# Shaping a nanobody against MrfJ

Our target is MrfJ, a bacterial protein; the chain shown may be just one domain of it. The site combines a helix near the start of the chain with the acidic tail at its end.

Target sequence: METEYIYFCVGTRIKEKRKYLGLSIVRLAEDMGITQQQFNRYERGTSRISIHYLMYLAEMFHVPVDYFFDQE

Starting nanobody: QVQLQESGGGLVQAGGSLRLSCAASGFTYPIIIMGWYRQAPGKEREFVAAINLSGNTVYADSVKGRFTISRDNAKNTVYLQMNSLKPEDTAVYYCAAVSTSGYSFSLYWGQGTQVTVSS

Predicted starting complex, target first:
Amino acid sequence: METEYIYFCVGTRIKEKRKYLGLSIVRLAEDMGITQQQFNRYERGTSRISIHYLMYLAEMFHVPVDYFFDQE
Amino acid sequence: QVQLQESGGGLVQAGGSLRLSCAASGFTYPIIIMGWYRQAPGKEREFVAAINLSGNTVYADSVKGRFTISRDNAKNTVYLQMNSLKPEDTAVYYCAAVSTSGYSFSLYWGQGTQVTVSS
Repeated sequence: METEYIYFCVGTRIKEKRKYLGLSIVRLAEDMGITQQQFNRYERGTSRISIHYLMYLAEMFHVPVDYFFDQE
Repeated sequence: QVQLQESGGGLVQAGGSLRLSCAASGFTYPIIIMGWYRQAPGKEREFVAAINLSGNTVYADSVKGRFTISRDNAKNTVYLQMNSLKPEDTAVYYCAAVSTSGYSFSLYWGQGTQVTVSS
């Protein structure tokens, strides 16, 4: 339960920041070595994203990794 | 001025239904998540349900199959349809909203609406 909500929030923040920056799912997924379908699952929160992928996205988005978890 | 205005709470018999609404106003930035939390007396506030701009939803296990969250993006309003209510659903229900400037996220809370389920 609480885990599902956590990944829902993380995925939503990934999607919204990616859209804000105008970045391509195709390019990000390719760089991460995953399919676009898997990237979409991360954005929906239906798949639990690994820490190393979050660290990569934090670097690409120029945010600290806790950006995906913060409620400010 | 940012506001979250909840409505639809009240007293209902077990097995009954209620529909909560929460209208958001005064937001200059997009609201990317809207949701509901609840707090019973003497307990910590707990997650109930949330919906994002894409229409994805997530529910607490205790309410799955009984509650449905939906959103009208044009009105910045979220709804919680609560069916098959049980006495353990008795709580103050709080609307929550997450907005983003593109740089950060801000969390906002409503004042709460009481739901009381009698046996």

Numbering runs sequentially along each chain, without an antibody scheme, and all mutations are in the binder. Every structure and outcome here is a computed estimate that only experiment could confirm.

At the outset, binder Ile33, Ala50, Asn52 and Val58 gather around Phe8 on the target helix, while the CDR3 loop reaches target Arg13, Tyr20, Tyr67 and Gln71. Each candidate is built on the running best, initially this nanobody.

## 1. I33Y+V58W+G102E

True or false: I33Y+V58W+G102E weakens predicted binding. True, drastically, and no reliable pose emerges. Binder Ile33 and Val58 both lie against target Phe8, so larger rings may crowd the helix, though we cannot separate their effect from the new CDR3 charge.

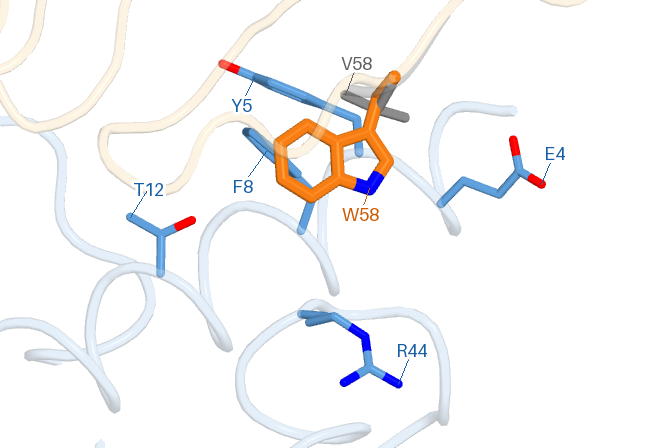
V58W laid onto the earlier pose near target Tyr5 and Phe8, with the old side chain gray, the new one orange and target residues blue. Only one of the repeated predictions is pictured each time, with dashes for its possible hydrogen bonds; the discussion ignores those that don't recur across predictions.

## 2. L107R

Is predicted binding preserved, improved or reduced following L107R? Improved. The CDR3 leucine rests against target Gln71; arginine instead forms salt bridges with target Asp70 and Glu72 and a hydrogen bond to target Tyr5. A long, positive side chain appears to suit the acidic tail. This becomes the running best.

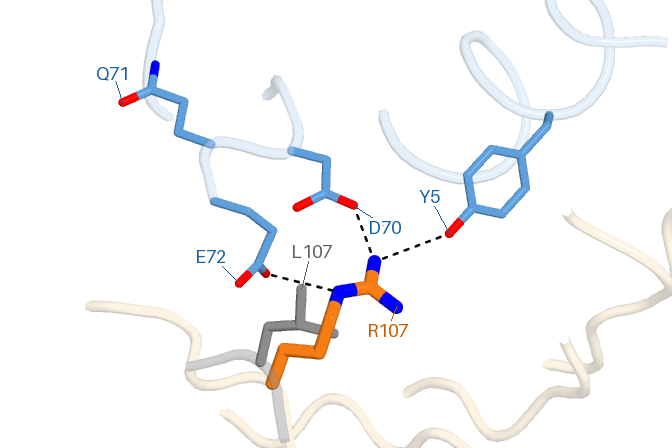
L107R beside target Tyr5, Asp70, Gln71 and Glu72.

## 3. N52M+Y103I+F105E

Is N52M+Y103I+F105E a predicted upgrade or downgrade? A steep downgrade, with no trustworthy placement. Methionine gives up the binder amide that hydrogen-bonds to target Thr12, and glutamate replaces a ring lying against target Arg13 and Tyr67. Either loss could matter.

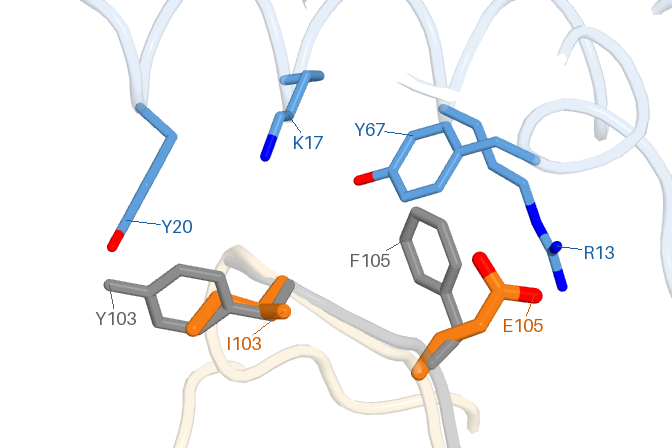
F105E and Y103I laid onto the earlier pose near target Arg13, Lys17, Tyr20 and Tyr67.

## 4. V58I+G102K+R107T

Should we expect V58I+G102K+R107T to improve on the running best? No, it is a downgrade. Binder Ile58 keeps valine's neighbours and Lys102 adds contact with target Tyr20, but binder Thr107 only grazes target Asp70. Losing the salt bridges to the tail is the likeliest cost.

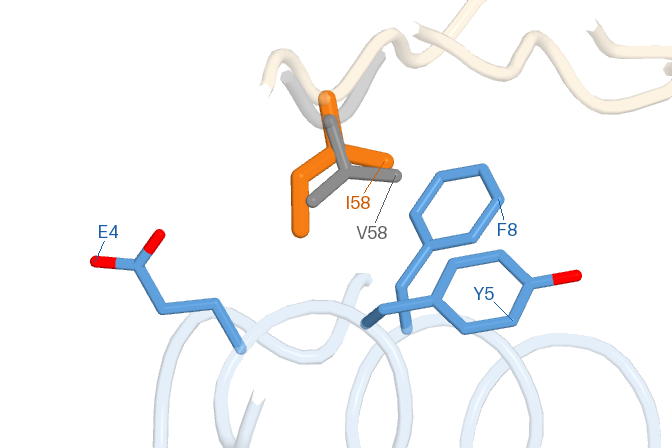
V58I beside target Glu4, Tyr5 and Phe8.

## 5. Y103R+F105Y+S106T

True or false: Y103R+F105Y+S106T gives a weaker modelled binder. False; it hardly shifts. Binder Tyr105 adds hydrogen bonds to target Tyr67 and the backbone of target Arg13, while the other mutated positions stay peripheral. New hydrogen bonds need not pay, perhaps because they replace bonds to water. The running best stands.

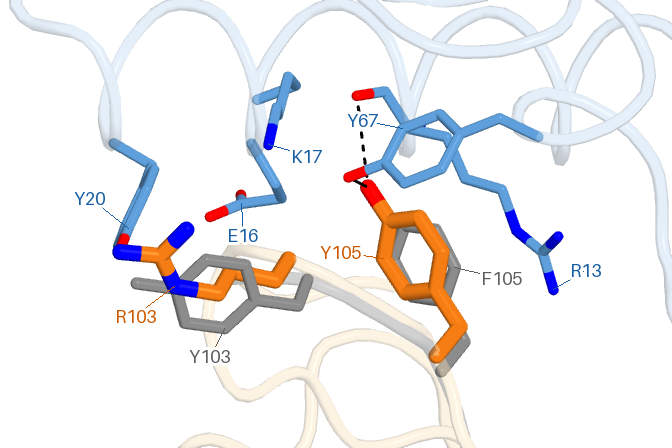
F105Y and Y103R near target Arg13, Lys17, Tyr20 and Tyr67.

## 6. N52T

Does N52T preserve, improve or reduce computed binding? It reduces it sharply, leaving no dependable pose. In CDR2, Asn52 both leans on target Phe8 and hydrogen-bonds to target Thr12. Threonine is also polar, but shorter and branched, so the site probably needs asparagine's particular reach and shape.

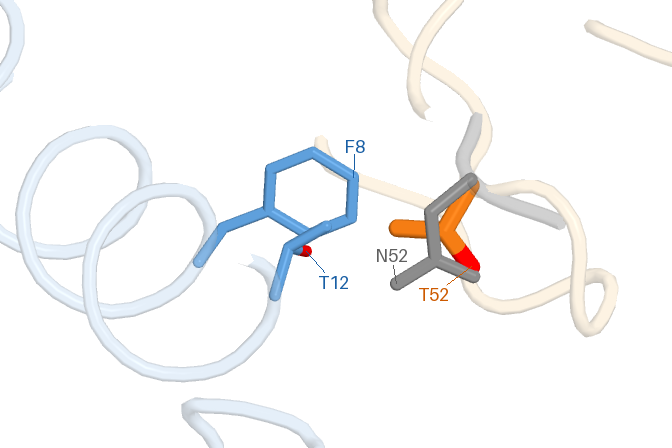
N52T laid onto the earlier pose beside target Phe8 and Thr12.

## 7. Y103F

For predicted binding, is Y103F an upgrade or a downgrade? Neither; it is a sideways move, and is not kept. In the running best, binder Tyr103 only brushes target Lys17 and Tyr67, whereas phenylalanine settles against target Tyr20. The hydroxyl seems dispensable.

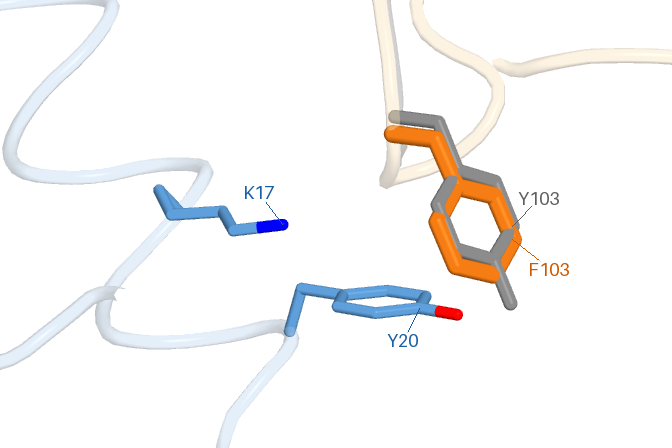
Y103F near target Lys17 and Tyr20.

## 8. I32W+N56W+R107N

Is I32W+N56W+R107N a computed upgrade over the running best? No, it is far worse, and its placement is uncertain. Bulky tryptophans replace binder Ile32, next to target Thr12 and Glu16, and binder Asn56, next to target Arg44. The charge facing the tail disappears too, so the blame may be shared.

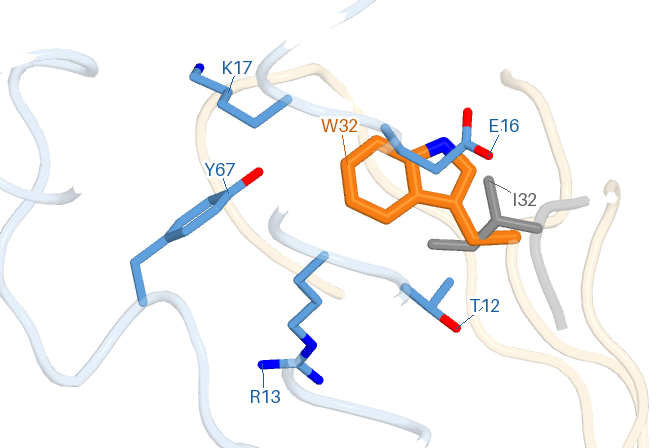
I32W near target Thr12, Arg13 and Glu16.

## 9. V98I+G102L+S104R

True or false: V98I+G102L+S104R lowers expected binding. True. Binder Leu102 keeps glycine's backbone hydrogen bond to target Lys17 and adds contact with target Tyr20, while binder Ile98 and Arg104 begin to skim the surface. These contacts do not explain the decline.

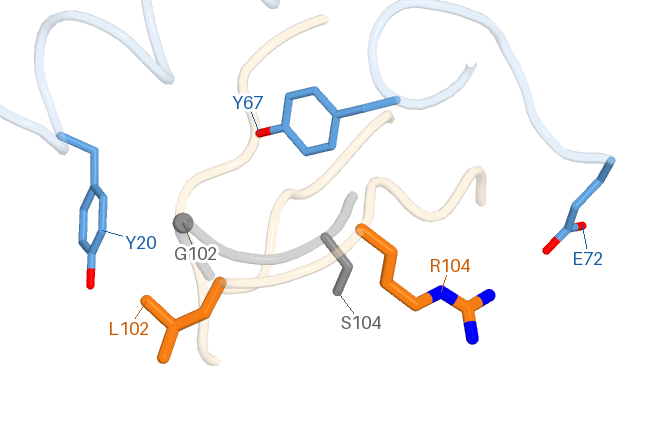
G102L and S104R with target Tyr20, Tyr67 and Glu72.

## 10. L53R+S101I+F105L

Is modelled binding preserved, improved or reduced after L53R+S101I+F105L? Reduced. Binder Arg53 gains a salt bridge to target Glu16, but binder position 101 loses its faint touch on target Tyr20. Binder Leu105 still meets target Arg13 and Tyr67, possibly less snugly than the ring, though no single cause is isolated.

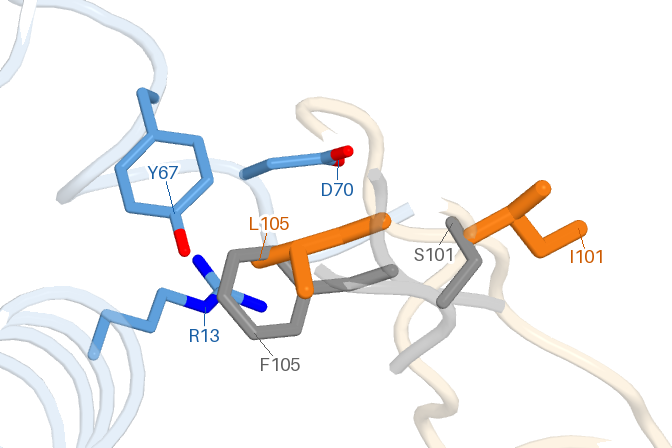
F105L and S101I with target Arg13, Tyr67 and Asp70.

## 11. V58L

Is V58L an upgrade or a downgrade in the prediction? A downgrade. Leucine keeps this CDR2 position's contacts with target Glu4, Tyr5 and Phe8 and also reaches Met1, but binder Lys64 loses its salt bridge to target Glu4. The longer side chain may nudge the fit out of place.

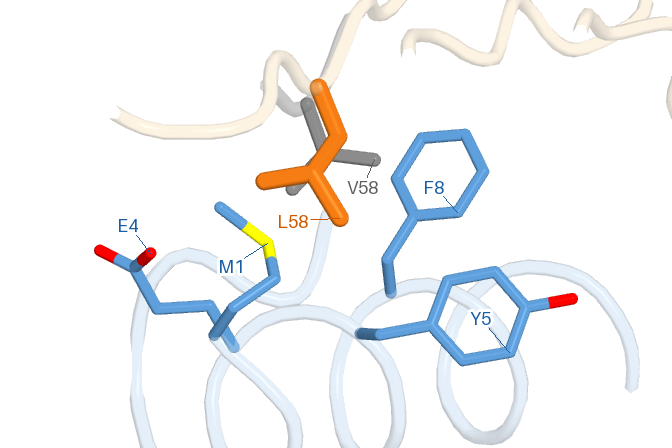
V58L beside target Met1, Glu4, Tyr5 and Phe8.

## 12. I51Y+V58I+F105Y

Does I51Y+V58I+F105Y beat the running best for predicted binding? No, it falls far behind. Binder position 51 remains marginal, Ile58 keeps the same partners, and Tyr105 hydrogen-bonds to target Tyr67. However, binder Ala50 loses contact with target Phe8, as in the earlier V58I candidate, suggesting that extra CDR2 bulk disturbs the seating.

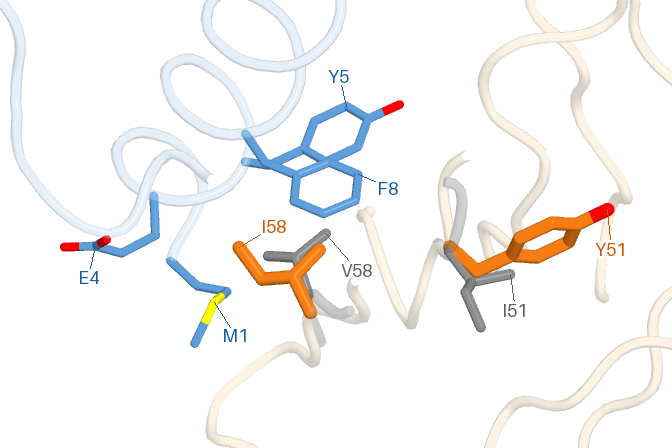
V58I and I51Y near target Met1, Glu4, Tyr5 and Phe8.

## 13. Y103R

True or false: Y103R weakens computed binding. False; it stays about level, and the running best is unchanged. Like tyrosine, arginine only skirts target Lys17 and Tyr67. Binder Gly102 gains a backbone hydrogen bond to target Tyr67, without evident benefit.

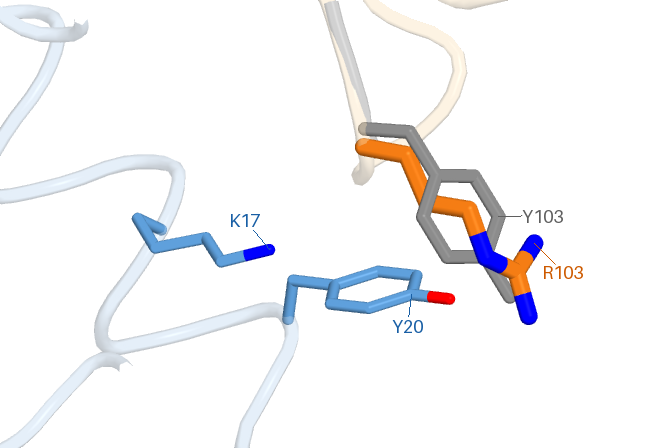
Y103R near target Lys17 and Tyr20.

## 14. N52T+L53R+V58I

Is expected binding preserved, improved or reduced following N52T+L53R+V58I? Greatly reduced, with no credible bound arrangement. N52T does this on its own, so losing asparagine's hold on target Phe8 and Thr12 is probably explanation enough. The other mutations offer no rescue.

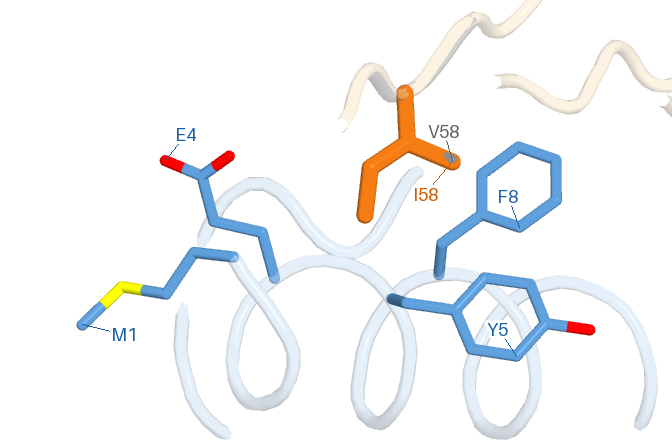
V58I laid onto the earlier pose near target Met1, Glu4, Tyr5 and Phe8.

## 15. V98S+Y103G+F105L

For modelled binding, is V98S+Y103G+F105L an upgrade or a downgrade? An upgrade, and the new running best. The pose shifts: binder Ser98 hydrogen-bonds to target Asp70, where valine has no steady contact. Binder Leu105 keeps target Arg13, trades Tyr67 for Phe69 and Asp70, and pairs backbones with Gln71. Hydrogen bonds from binder Tyr37 to target Tyr5 and from binder Ser54 to target Lys15 are lost.

Glycine's flexibility may let CDR3 settle along the tail. Recall that F105L also appears in a losing candidate, so the credit belongs to the combination.

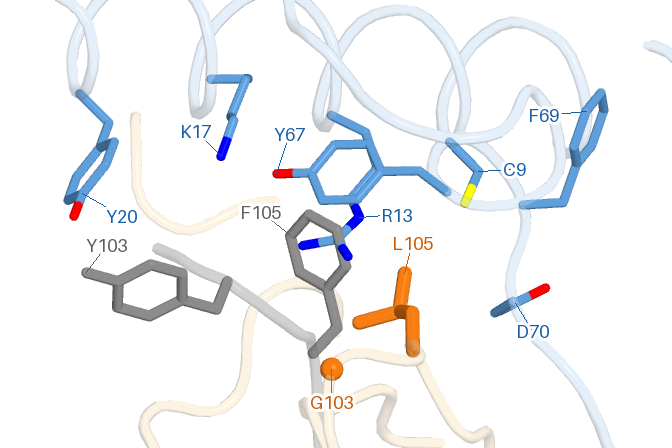
F105L and Y103G near target Arg13, Tyr67, Phe69 and Asp70.

## 16. V58K+L105E+R107M

Is V58K+L105E+R107M a predicted upgrade over this running best? No, a large downgrade. Binder Lys58 gains a salt bridge to target Glu4, but binder Met107 forfeits those to target Glu2, Asp70 and Glu72. Binder Glu105 also lets go of the tail, plausibly repelled by its negative charge.

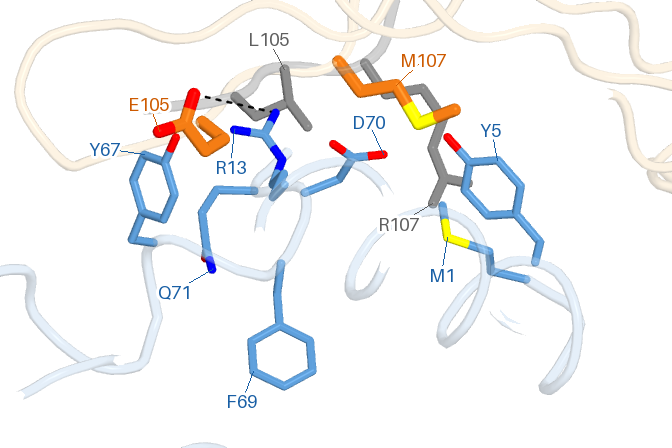
R107M and L105E near target Arg13, Tyr67, Asp70 and Gln71.

## 17. L53R+S54D+S106I

True or false: L53R+S54D+S106I makes a weaker predicted binder. False, it makes a stronger one, and all are carried forward. Binder Asp54 turns serine's glancing contact with target Lys15 into a salt bridge. Binder Arg53 and Ile106 merely brush target Glu16 and Gln71, respectively. The new charge pair is the likeliest contributor, although it is not tested alone.

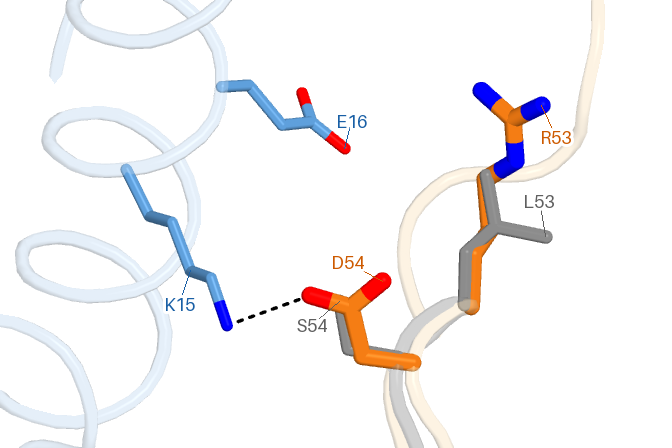
S54D and L53R beside target Lys15 and Glu16.

## 18. A50G+S104M+R107G

Does A50G+S104M+R107G preserve, improve or reduce expected binding? It reduces it severely. Binder Met104 gains contact with target Asp66, Tyr67 and Gln71. Yet the glycines remove alanine's fit against target Tyr5 and Phe8 and all of arginine's salt bridges, losses that appear to dominate.

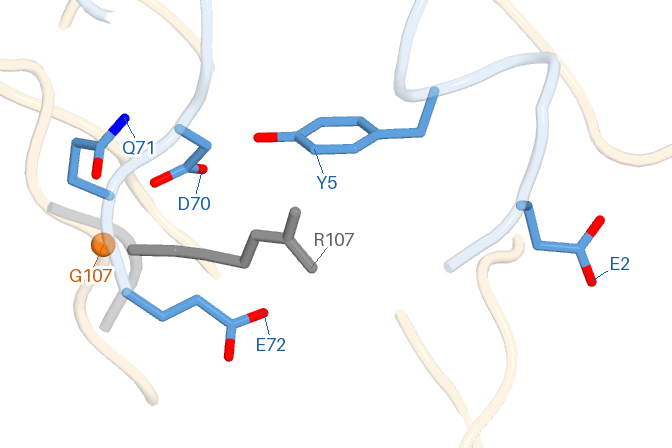
R107G near target Glu2, Tyr5, Asp70, Gln71 and Glu72.

## 19. N52S+S104D+I106W

Is N52S+S104D+I106W a computed upgrade or downgrade? A heavy downgrade, without a convincing pose. Serine may be too short to reproduce binder Asn52's contacts with target Phe8 and Thr12. The added acid and bulk near target Gln71 could also hurt.

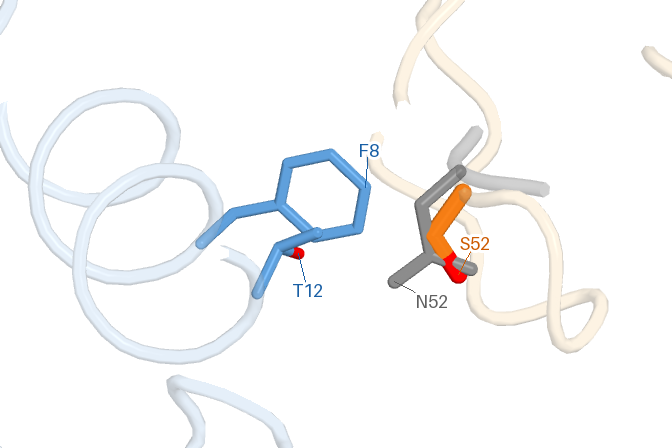
N52S beside target Phe8 and Thr12.

## What MrfJ wants from a binder

The overall best is candidate 17, carrying L53R+S54D+V98S+Y103G+F105L+S106I+L107R. It is predicted to bind far better than the starting nanobody, and its interface is modelled with confidence.

Final sequence: QVQLQESGGGLVQAGGSLRLSCAASGFTYPIIIMGWYRQAPGKEREFVAAINRDGNTVYADSVKGRFTISRDNAKNTVYLQMNSLKPEDTAVYYCAASSTSGGSLIRYWGQGTQVTVSS

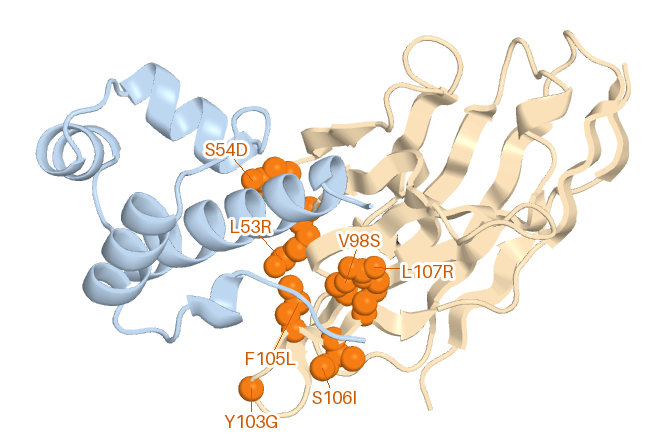
The final complex, with the target pale blue, the binder pale orange and side chains that differ from the start as orange spheres.

Against the target helix, the predictions favor a close, compact fit: binder Ile33, Ala50 and Val58 around target Phe8, with binder Asn52 hydrogen-bonding to target Thr12. An acid at binder position 54 appears to complement target Lys15.

Along the tail, they favor arginine at binder position 107, the only gain traced to a single mutation, facing target Asp70, Glu72 and nearby Glu2. Small polar Ser98, flexible Gly103 and hydrophobic Leu105 are favored as a CDR3 set, while framework Arg45 and Trp109 meet target Glu72.

They disfavor replacing binder Asn52 or Arg107 and enlarging Val58, and both candidates with glutamate at binder position 105 fare badly. Extra contacts around target Tyr20 and Tyr67 bring no evident predicted reward, so the fit on the helix and the charge pairing with the tail come first.